The target is a UPF0262 family protein from Alphaproteobacteria, and the sequence used here may be just one domain of it. The binding site is mostly helical, with exposed hydrophobic side chains set among acidic and basic ones.

Target sequence: MADRADESRFQIASVSLDERLVLRRTPEIEQERAVAIFDLVERNRFRLLEGPAGPYALHLAVVERKLALRVAAPDGSPPVNISISLGGFRRVVKDYFTVCDSYYEAIKRLSPSQIEAIDMGRRALHDEGADKLQQALAAHVELDHDTARRLFTLLCVLHFRARSE

Starting design, a minibinder of 68 residues: EILWAYEEDGLLFPVVRIISPDTGEPKTVAVTVRKDNLEFFFDYLHSPDLSEADKEAAKKLILEYLSQ

This is the structural model for those sequences.
């Protein structure tokens, strides 16, 4: 059994987002979306606890205050649908966007050393959100923290200015 | 390699892929650049473990991109 085949059984191979309800995003959020997708596809750990093995095609959507994950395996099985409530994320997502707005405005006029506190605060909120997402998915998926961080970024991208909030 | 870039309000938002001089492994780096004075803001969220050599590799790619 090849190590590569074993790794792919627990990995996301592709990601798509339902962005139909997403309003205008800031340039920084667009950059975060791009890097999250590139990093996630390049390296991740994501395993369904109950379901077929990967490599998975992952589709993400935010619908009616829930994050919907549709996980398709290559074996032809019906996709596995996971839905988690976003009620526990409302504050951390809102605070994250507030700090991101502050960061974006600060980099227009301050030096890198002068924005360090804002950047550290942004990281702290992002880590908090990633931890919450990892915990919320734990009943359905085994994933590492870096994968949870990338998925939390994508959650924020999908949640940004959603009309049904 | 420049994987993605966007420009607004005098800022450039590139995503670059480098080969780390320290490890030989590829890394994806998000950077924000203030174009008027070429200050580089490395994205601590996505790039917390960049060495100074990694940062210099990313800067070189971005400066080459801007010079075209």
């Amino acid at each position: 059994m090849a190590d590569r085949a074993d790794e792919s059984r627990f990995q996301i191979a592709s990601v798509s987002l339902d962005e139909r309800l997403v309003l205008r995003r800031t340039p920084e959020i667009e950059q975060e979306r791009a890097v999250a997708i590139f990093d996630l596809v390049e390296r991740n750990r994501f395993r369904l606890l109950e379901g077929p093995a990967g490599p998975y095609a992952l589709h993400l959507a935010v619908v009616e205050r829930k994050l919907a994950l549709r996980v398709a395996a290559p074996d032809g099985s019906p996709p596995v649908n996971i839905s988690i409530s976003l009620g526990g994320f409302r504050r951390v997502v809102k605070d994250y966007f507030t700090v991101c707005d502050s960061y974006y405005e600060a980099i227009k006029r301050l030096s890198p050393s002068q924005i360090e506190a804002i950047d550290m605060g942004r990281r702290a909120l992002h880590d908090e959100g990633a931890d919450k997402l990892q915990q919320a998915l734990a009943a359905h998926v085994e994933l590492d923290h870096d994968t949870a961080r990338r998925l939390f970024t994508l959650l924020c991208v999908l949640h940004f200015r959603a009309r049904s909030e | 390699e420049i994987l993605w870039a966007y420009e607004e309000d005098g800022l450039l938002f590139p995503v670059v892929r480098i080969i780390s001089p320290d490890t030989g492994e590829p890394k994806t780096v998000a950077v924000t650049v203030r174009k008027d004075n070429l200050e580089f803001f490395f994205d601590y969220l996505h790039s917390p473990d960049l060495s100074e050599a990694d940062k210099e590799a990313a800067k070189k790619l971005i400066l080459e991109y801007l010079s075209q």

The binder's strands lie against the target's helix from Pro27 to Glu42 and a patch around its Ile107, while a binder loop reaches the target's Arg122, Arg123 and Arg150. Nothing here has been tested at the bench, so all structures and effects on binding are computed. Each mutant is compared with the parent sequence, meaning the best design up to that point.

## Mutant 1: position 28

The first edit is isoleucine in place of Thr28, a strand residue that only grazes the target's Val35, Phe38, Asp39 and Glu42. With it, the binder is predicted to bind more tightly. Ile28 settles against Phe38, Asp39 and Glu42, probably because it keeps the branched shape that suits a strand while offering more hydrocarbon. This becomes the parent sequence.

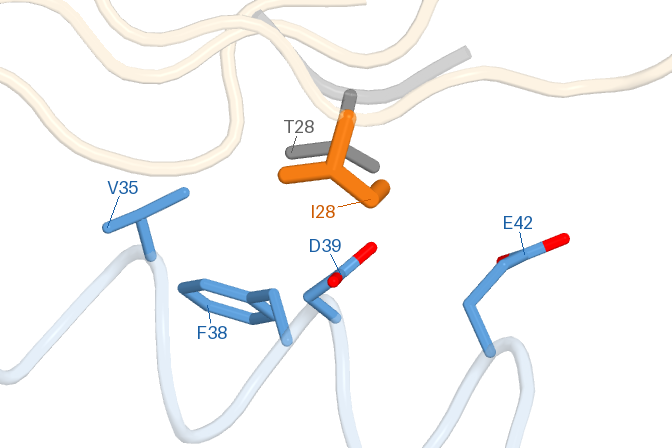
Isoleucine (orange) in place of Thr28 (gray), with target residues Val35, Phe38, Asp39 and Glu42 in blue. Dashes in these pictures mark polar contacts in a single prediction; the description keeps to bonds found in a majority of the models.

## Mutant 2: positions 28 and 46

Threonine returns in place of Ile28, which rests on target Phe38, and tyrosine goes in place of His46, a loop residue hydrogen-bonded to target Glu32 and Arg150. What the pair does to predicted binding is weaken it. Thr28 makes only glancing contact, and Tyr46 trades those hydrogen bonds for one to target Thr153. Undoing the previous gain likely explains at least part of the loss.

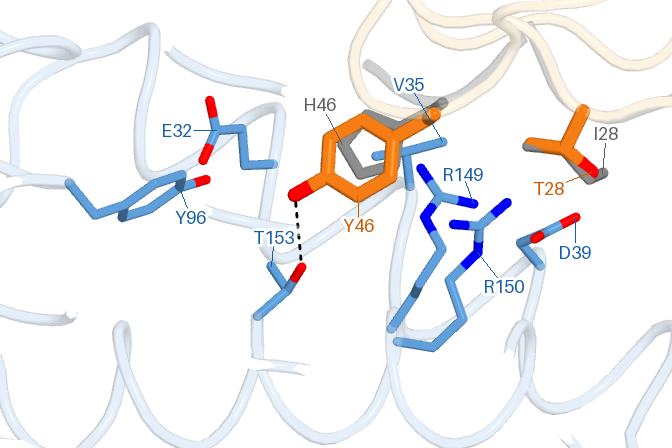
Tyrosine in place of His46 and threonine in place of Ile28, near target Glu32, Val35, Asp39, Arg150 and Thr153.

## Mutant 3: position 13

Next comes histidine in place of Phe13, whose ring touches the target's Pro27, Glu28, Gln31 and Tyr104. Introduced into the binder, it gives a computed affinity that is compromised. His13 reaches only Tyr104, and neighboring Pro14 loses its backbone hydrogen bond to target Gln31. The smaller, more polar ring seems unable to span this surface.

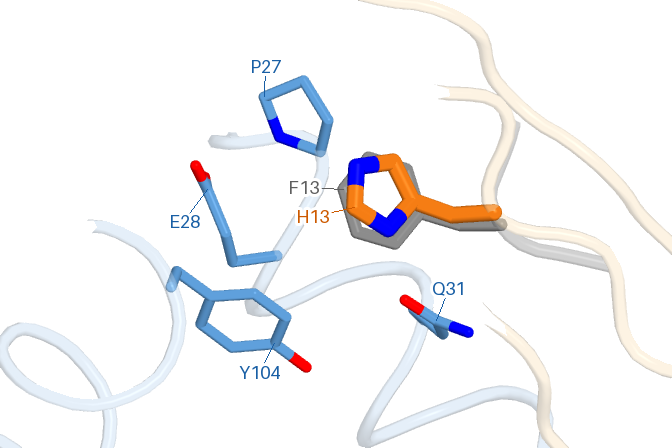
Histidine in place of Phe13, with target Pro27, Glu28, Gln31 and Tyr104.

## Mutant 4: position 43

What is modeled here is glutamate in place of Asp43, which forms a salt bridge with target Arg122 but sits near the acidic Glu32 and Asp119. It appears to leave binding about the same. Glu43 keeps the bridge and still has acidic target neighbors, now Glu28 and Glu32, so the balance of charges probably changes little. Asp43 stays.

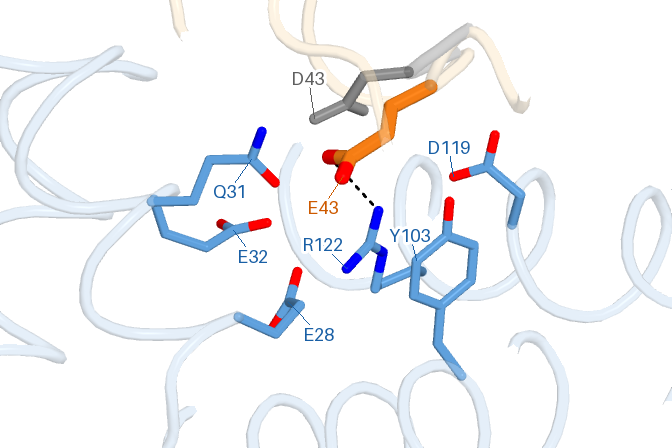
Glutamate in place of Asp43, with target Glu28, Glu32, Asp119 and Arg122.

## Mutant 5: position 34

This mutant has tyrosine in place of Arg34, which hydrogen-bonds to the target backbone at Ile107 and Leu110. With it, the binder is expected to bind about as tightly. Tyr34 keeps the bond to Ile107 and leans on both residues, perhaps making up in packing what it loses elsewhere. The parent keeps arginine.

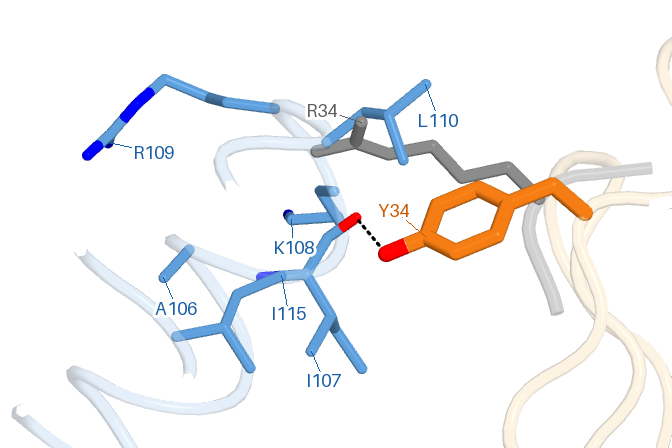
Tyrosine in place of Arg34, beside target Ile107, Lys108 and Leu110.

## Mutant 6: position 46

The edit is phenylalanine in place of His46, the hydrogen-bonding partner of target Glu32 and Arg150. What it does to modeled binding is weaken it. Phe46 touches more of the target, including Ala36 and Thr153, but can hydrogen-bond only through its backbone. This partly charged pocket seems to prefer a compact, polar ring.

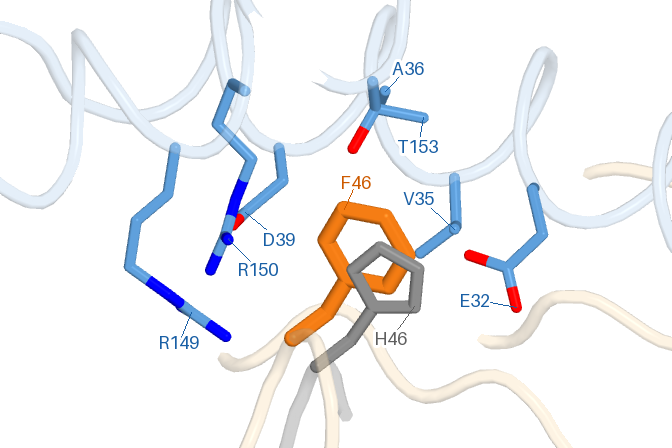
Phenylalanine in place of His46, with target Glu32, Val35, Ala36, Arg150 and Thr153.

## Mutant 7: positions 4 and 8

The first strand receives phenylalanine in place of Trp4, which covers the target's Glu30, Gln31 and Ala34, and lysine in place of Glu8, which touches target Pro27. Together they give a predicted affinity that is severely compromised. The mutant cannot be placed reliably on the target, so no contacts tell us whether the smaller ring or the reversed charge is responsible.

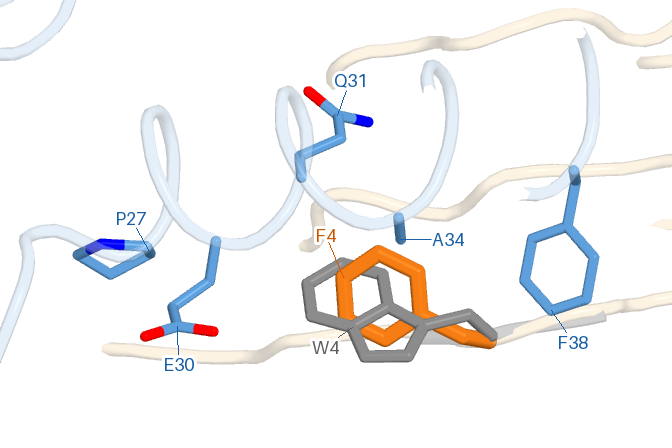
Phenylalanine in place of Trp4, laid onto the parent's pose beside target Glu30, Gln31 and Ala34.

## Mutant 8: position 17

What is modeled in this case is methionine in place of Arg17, the salt-bridge partner of target Glu42, and it appears to impair binding. Met17 merely brushes target Phe38. The likely cost is the lost charge pair, which an uncharged side chain cannot replace.

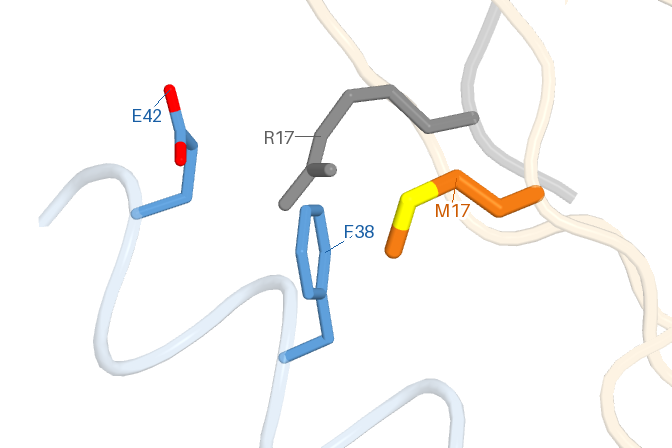
Methionine in place of Arg17, with target Phe38 and Glu42.

## Mutant 9: positions 6 and 44

Proline goes in place of both Tyr6, which touches target Pro27, and Tyr44, which lies against target Asp119 and Met120 and makes backbone hydrogen bonds to Asp119 and Arg123. With these edits, the binder is predicted to bind less tightly. Pro6 still meets Pro27, but Pro44 keeps little contact. Proline has no backbone NH to donate and restricts the chain's shape, which could hurt at either position.

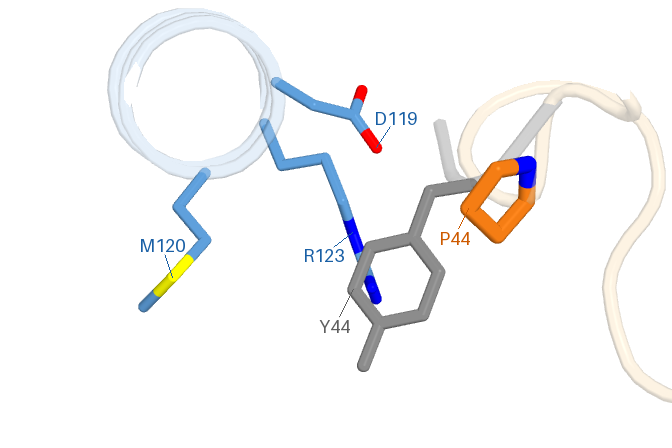
Proline in place of Tyr44, with target Asp119, Met120 and Arg123.

## Mutant 10: position 14

Here we have threonine in place of Pro14, a strand residue with a backbone hydrogen bond to target Gln31. What this does to computed binding is strengthen it. The bond remains, the binder's Thr32 gains its own to Gln31, and its Val15 now meets target Ala34. Threonine suits a strand better than proline does, so it may help the sheet sit closer. The edit is carried forward.

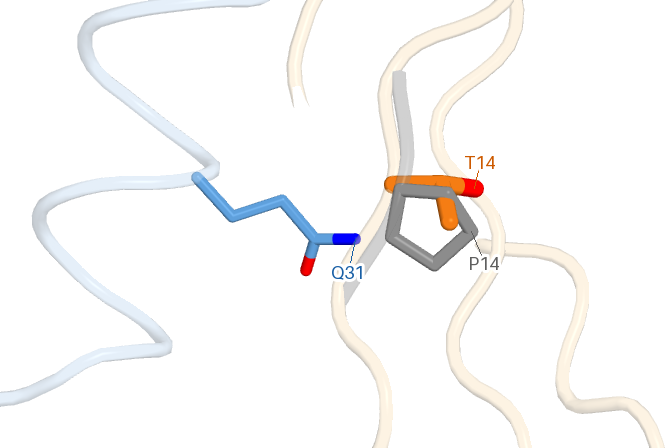
Threonine in place of Pro14, next to target Gln31.

## Mutant 11: positions 13 and 45

One edit is tyrosine in place of Phe13, which touches target Pro27, Gln31, Tyr104 and Ile107. The other is proline in place of Leu45, which lies among target Tyr96, Arg122, Arg123 and His126. Introduced together, they give a predicted affinity that is improved.

Tyr13 stays on Pro27 and Gln31 and adds a hydrogen bond to target Glu28. Pro45 touches less, keeping Arg122 and His126, but may stiffen the loop. Either could account for the gain, and both join the parent sequence.

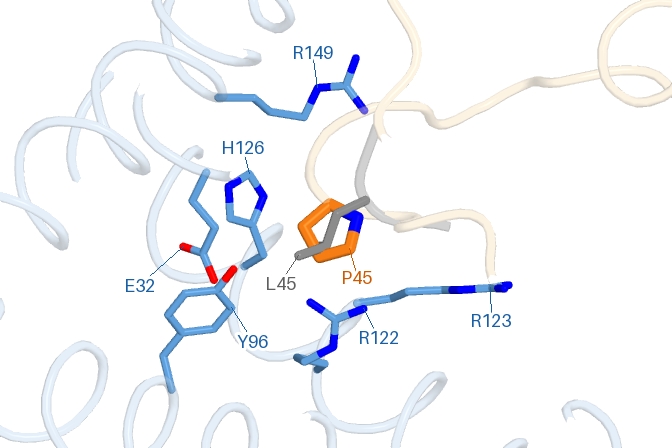
Proline in place of Leu45, with target Tyr96, Arg122, Arg123 and His126.

## Mutant 12: positions 29 and 44

This model has proline in place of Val29, which hardly reaches target Val35, and phenylalanine in place of Tyr44, which rests on target Arg123. The pair appears to impair predicted binding greatly, leaving no trustworthy pose. A proline within a strand could disrupt the binder's sheet, though the lost tyrosine hydroxyl cannot be ruled out.

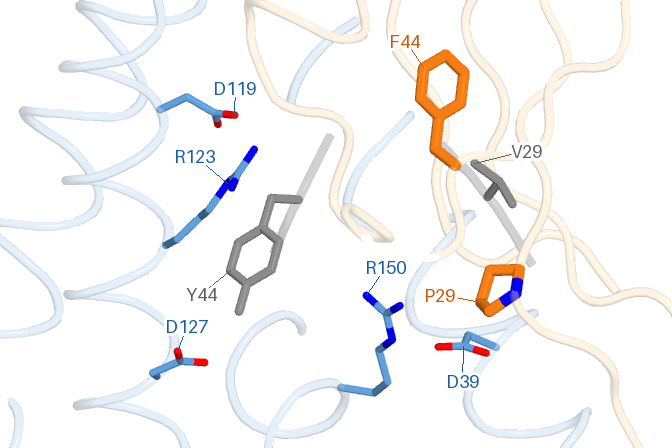
Phenylalanine in place of Tyr44 and proline in place of Val29, laid onto the parent's pose near target Asp39, Asp119 and Arg123.

## Mutant 13: positions 32 and 44

Isoleucine goes in place of Thr32, which hydrogen-bonds to target Gln31 and touches Ile107, and glutamine in place of Tyr44, still resting on target Arg123. With both, the binder is expected to bind more tightly.

Ile32 gives up the hydrogen bond but nestles against the target's Tyr104 and Ile107. Gln44 lies along target Asp119, Met120 and Arg123, with a backbone hydrogen bond to Asp119 and a side-chain one to Arg123, and the binder's Asp49 gains a salt bridge to that arginine. Each edit plausibly matches its surroundings, one hydrophobic and one polar, but their shares cannot be separated. Both are kept.

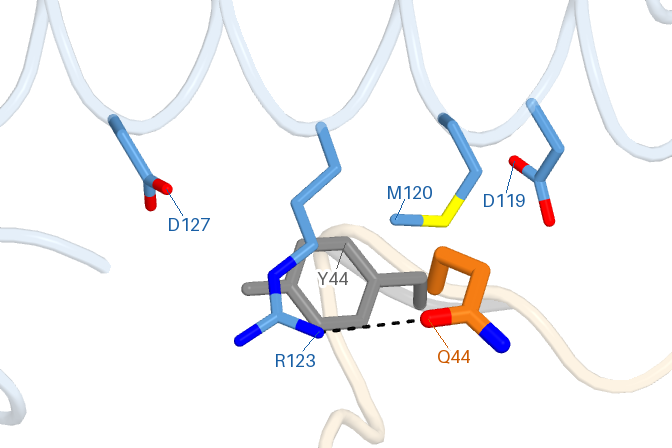
Glutamine in place of Tyr44, with target Asp119, Met120 and Arg123.

## Mutant 14: positions 28 and 34

The edits are arginine in place of Ile28, which sits against target Phe38, Asp39 and Glu42, and glutamine in place of Arg34, which bonds to the target backbone at Ile107 and Leu110. What they do to modeled binding is weaken it sharply. Arg28 forms salt bridges with Asp39 and Glu42, while Gln34 loses the backbone bonds. The loss may stem from that missing anchor, from crowding a charge against Phe38, or from both.

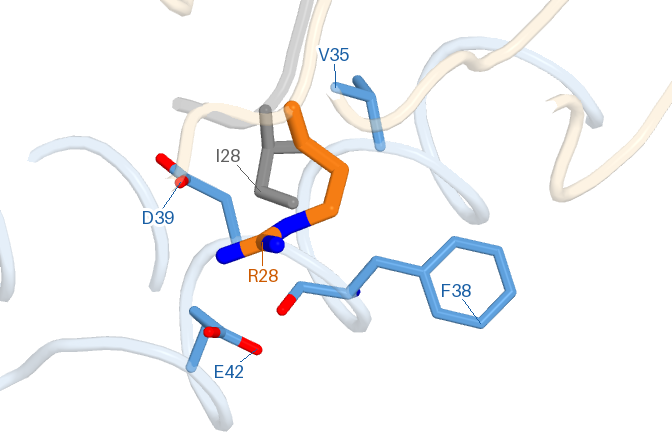
Arginine in place of Ile28, with target Phe38, Asp39 and Glu42.

## Mutant 15: position 44

This time the only edit is proline in place of Gln44, which hydrogen-bonds to target Asp119 and Arg123. It gives a computed affinity that is compromised. Pro44 touches Asp119 alone and makes neither bond, suggesting that this position benefits from a free backbone NH and a side chain with some reach.

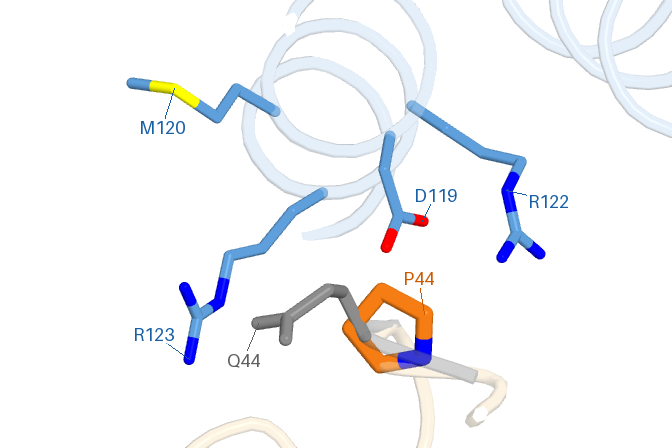
Proline in place of Gln44, with target Asp119, Met120 and Arg123.

## Mutant 16: positions 45 and 46

What is modeled here is leucine back in place of Pro45, which touches target Arg122, Arg123 and His126, plus tyrosine in place of His46, now in contact with target Glu32 and hydrogen-bonded to Thr153. The pair appears to impair binding. Leu45 meets the same partners, and Tyr46 keeps the Thr153 bond but leaves Glu32. These modest shifts explain little, though the result fits the earlier predicted losses with larger rings at position 46.

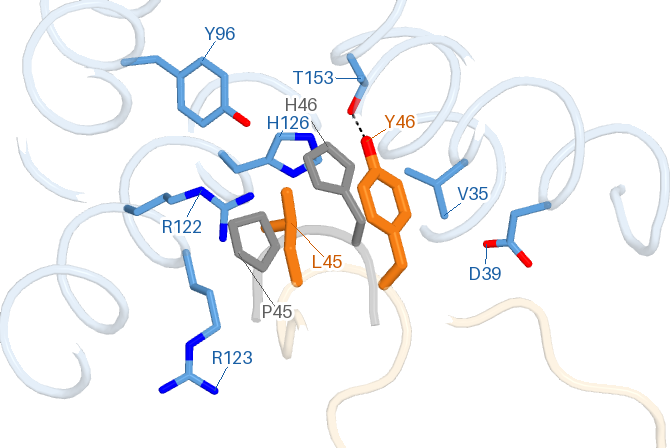
Leucine in place of Pro45 and tyrosine in place of His46, with target Val35, Arg122, His126 and Thr153.

## Mutant 17: positions 4 and 40

Lysine goes in place of Trp4, the ring over target Glu30, Gln31 and Ala34, and tryptophan in place of Phe40, which scarcely meets target Pro112. With these, the binder is predicted to bind far less tightly. Lys4 gains a salt bridge to Glu30 but gives up the broad packing, and the binder's Val31 loses its backbone bond to Gln31. Trp40 stays peripheral, so position 4 is the likelier cause, though that is unproven.

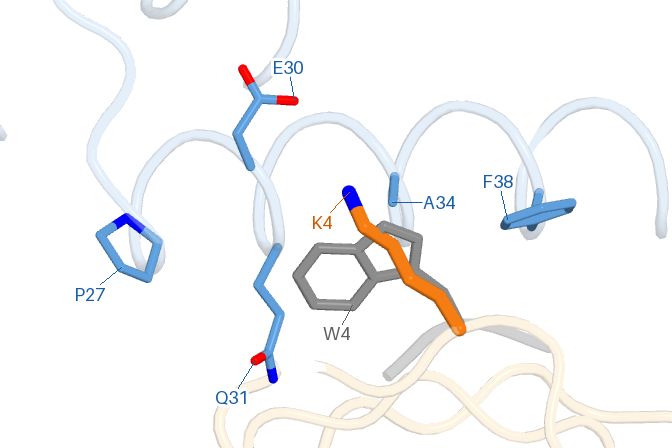
Lysine in place of Trp4, with target Glu30, Gln31 and Ala34.

## Mutant 18: positions 17 and 45

This mutant carries tyrosine in place of Arg17, which pairs with target Glu42, and glutamate in place of Pro45, which lies against target Arg122, Arg123 and His126. What they do to expected binding is weaken it greatly. Tyr17 loses the salt bridge. Glu45 gains one to target Arg149 and a hydrogen bond to His126, but comes close to the target's acidic Glu32. The broken bridge and that repulsion may both contribute.

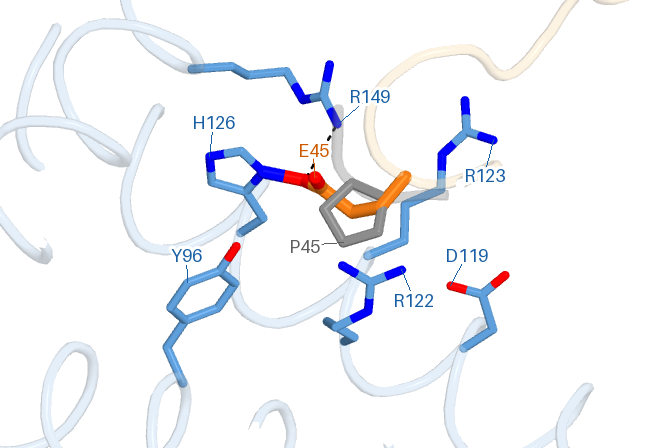
Glutamate in place of Pro45, with target Arg122, Arg123, His126 and Arg149.

## Mutant 19: positions 4 and 44

Here asparagine goes in place of Trp4, which covers target Glu30, Gln31 and Ala34, and tyrosine in place of Gln44, which bonds to target Asp119 and Arg123. They give a predicted affinity that is badly compromised. Asn4 only skims Ala34, Tyr44 touches just Asp119, and the binder's Asp49 loses its salt bridge to Arg123. Thinner contact in two separate regions probably explains the drop.

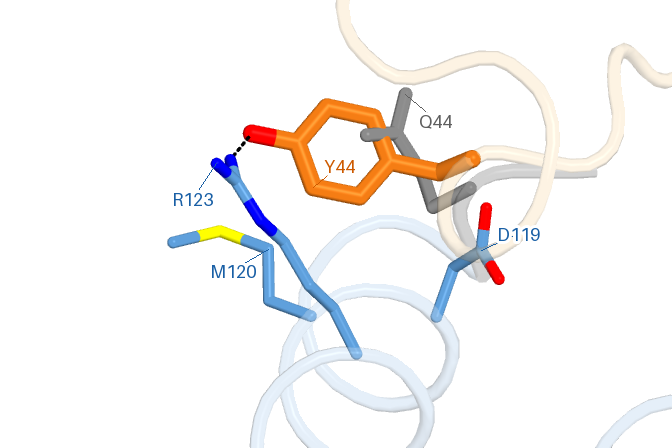
Tyrosine in place of Gln44, with target Asp119, Met120 and Arg123.

## What this target wants

The best design is mutant 13, which carries Tyr13, Thr14, Ile28, Ile32, Gln44 and Pro45. It is predicted to bind far better than the starting design, with a confidently modeled interface.

Final sequence: EILWAYEEDGLLYTVVRIISPDTGEPKIVAVIVRKDNLEFFFDQPHSPDLSEADKEAAKKLILEYLSQ

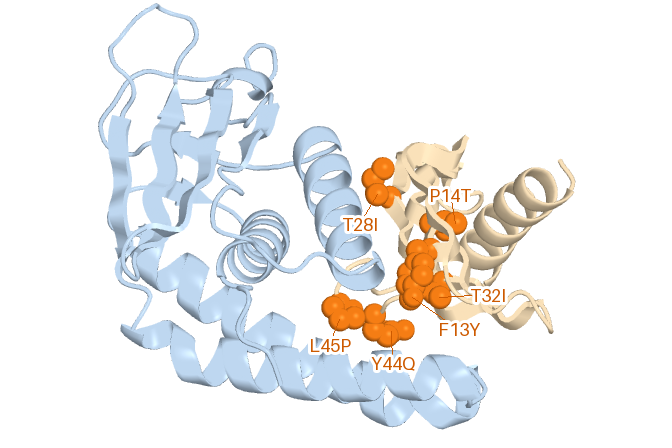
The final complex, with the target in pale blue, the binder in pale orange and the side chains that differ from the start as orange spheres.

Along the binder's strands, the predictions favor large rings and branched side chains. Trp4 and Tyr13 cover the target helix around Gln31, Thr14 and Val31 hold that glutamine through their backbones, and Ile28 meets target Phe38. Ile32 and Phe41 cover the patch around target Ile107. Every mutant lacking Trp4 fares far worse, although each has a second edit. The support for Tyr13, Ile32 and Pro45 likewise comes from paired edits.

Among the polar contacts, the predictions favor arginine at binder position 17 for target Glu42, and arginine or tyrosine at 34 to reach the target backbone at Ile107. In the binder's loop, either acid serves at 43 opposite target Arg122, while the preferred residues are glutamine at 44 and a compact, polar histidine at 46.

They disfavor histidine at binder position 13, larger rings at 46, and proline at 14, 44 and possibly 29. They also caution against trading good packing for a charge pair, since the mutants with new salt bridges from positions 4, 28 and 45 are all predicted to bind much more weakly.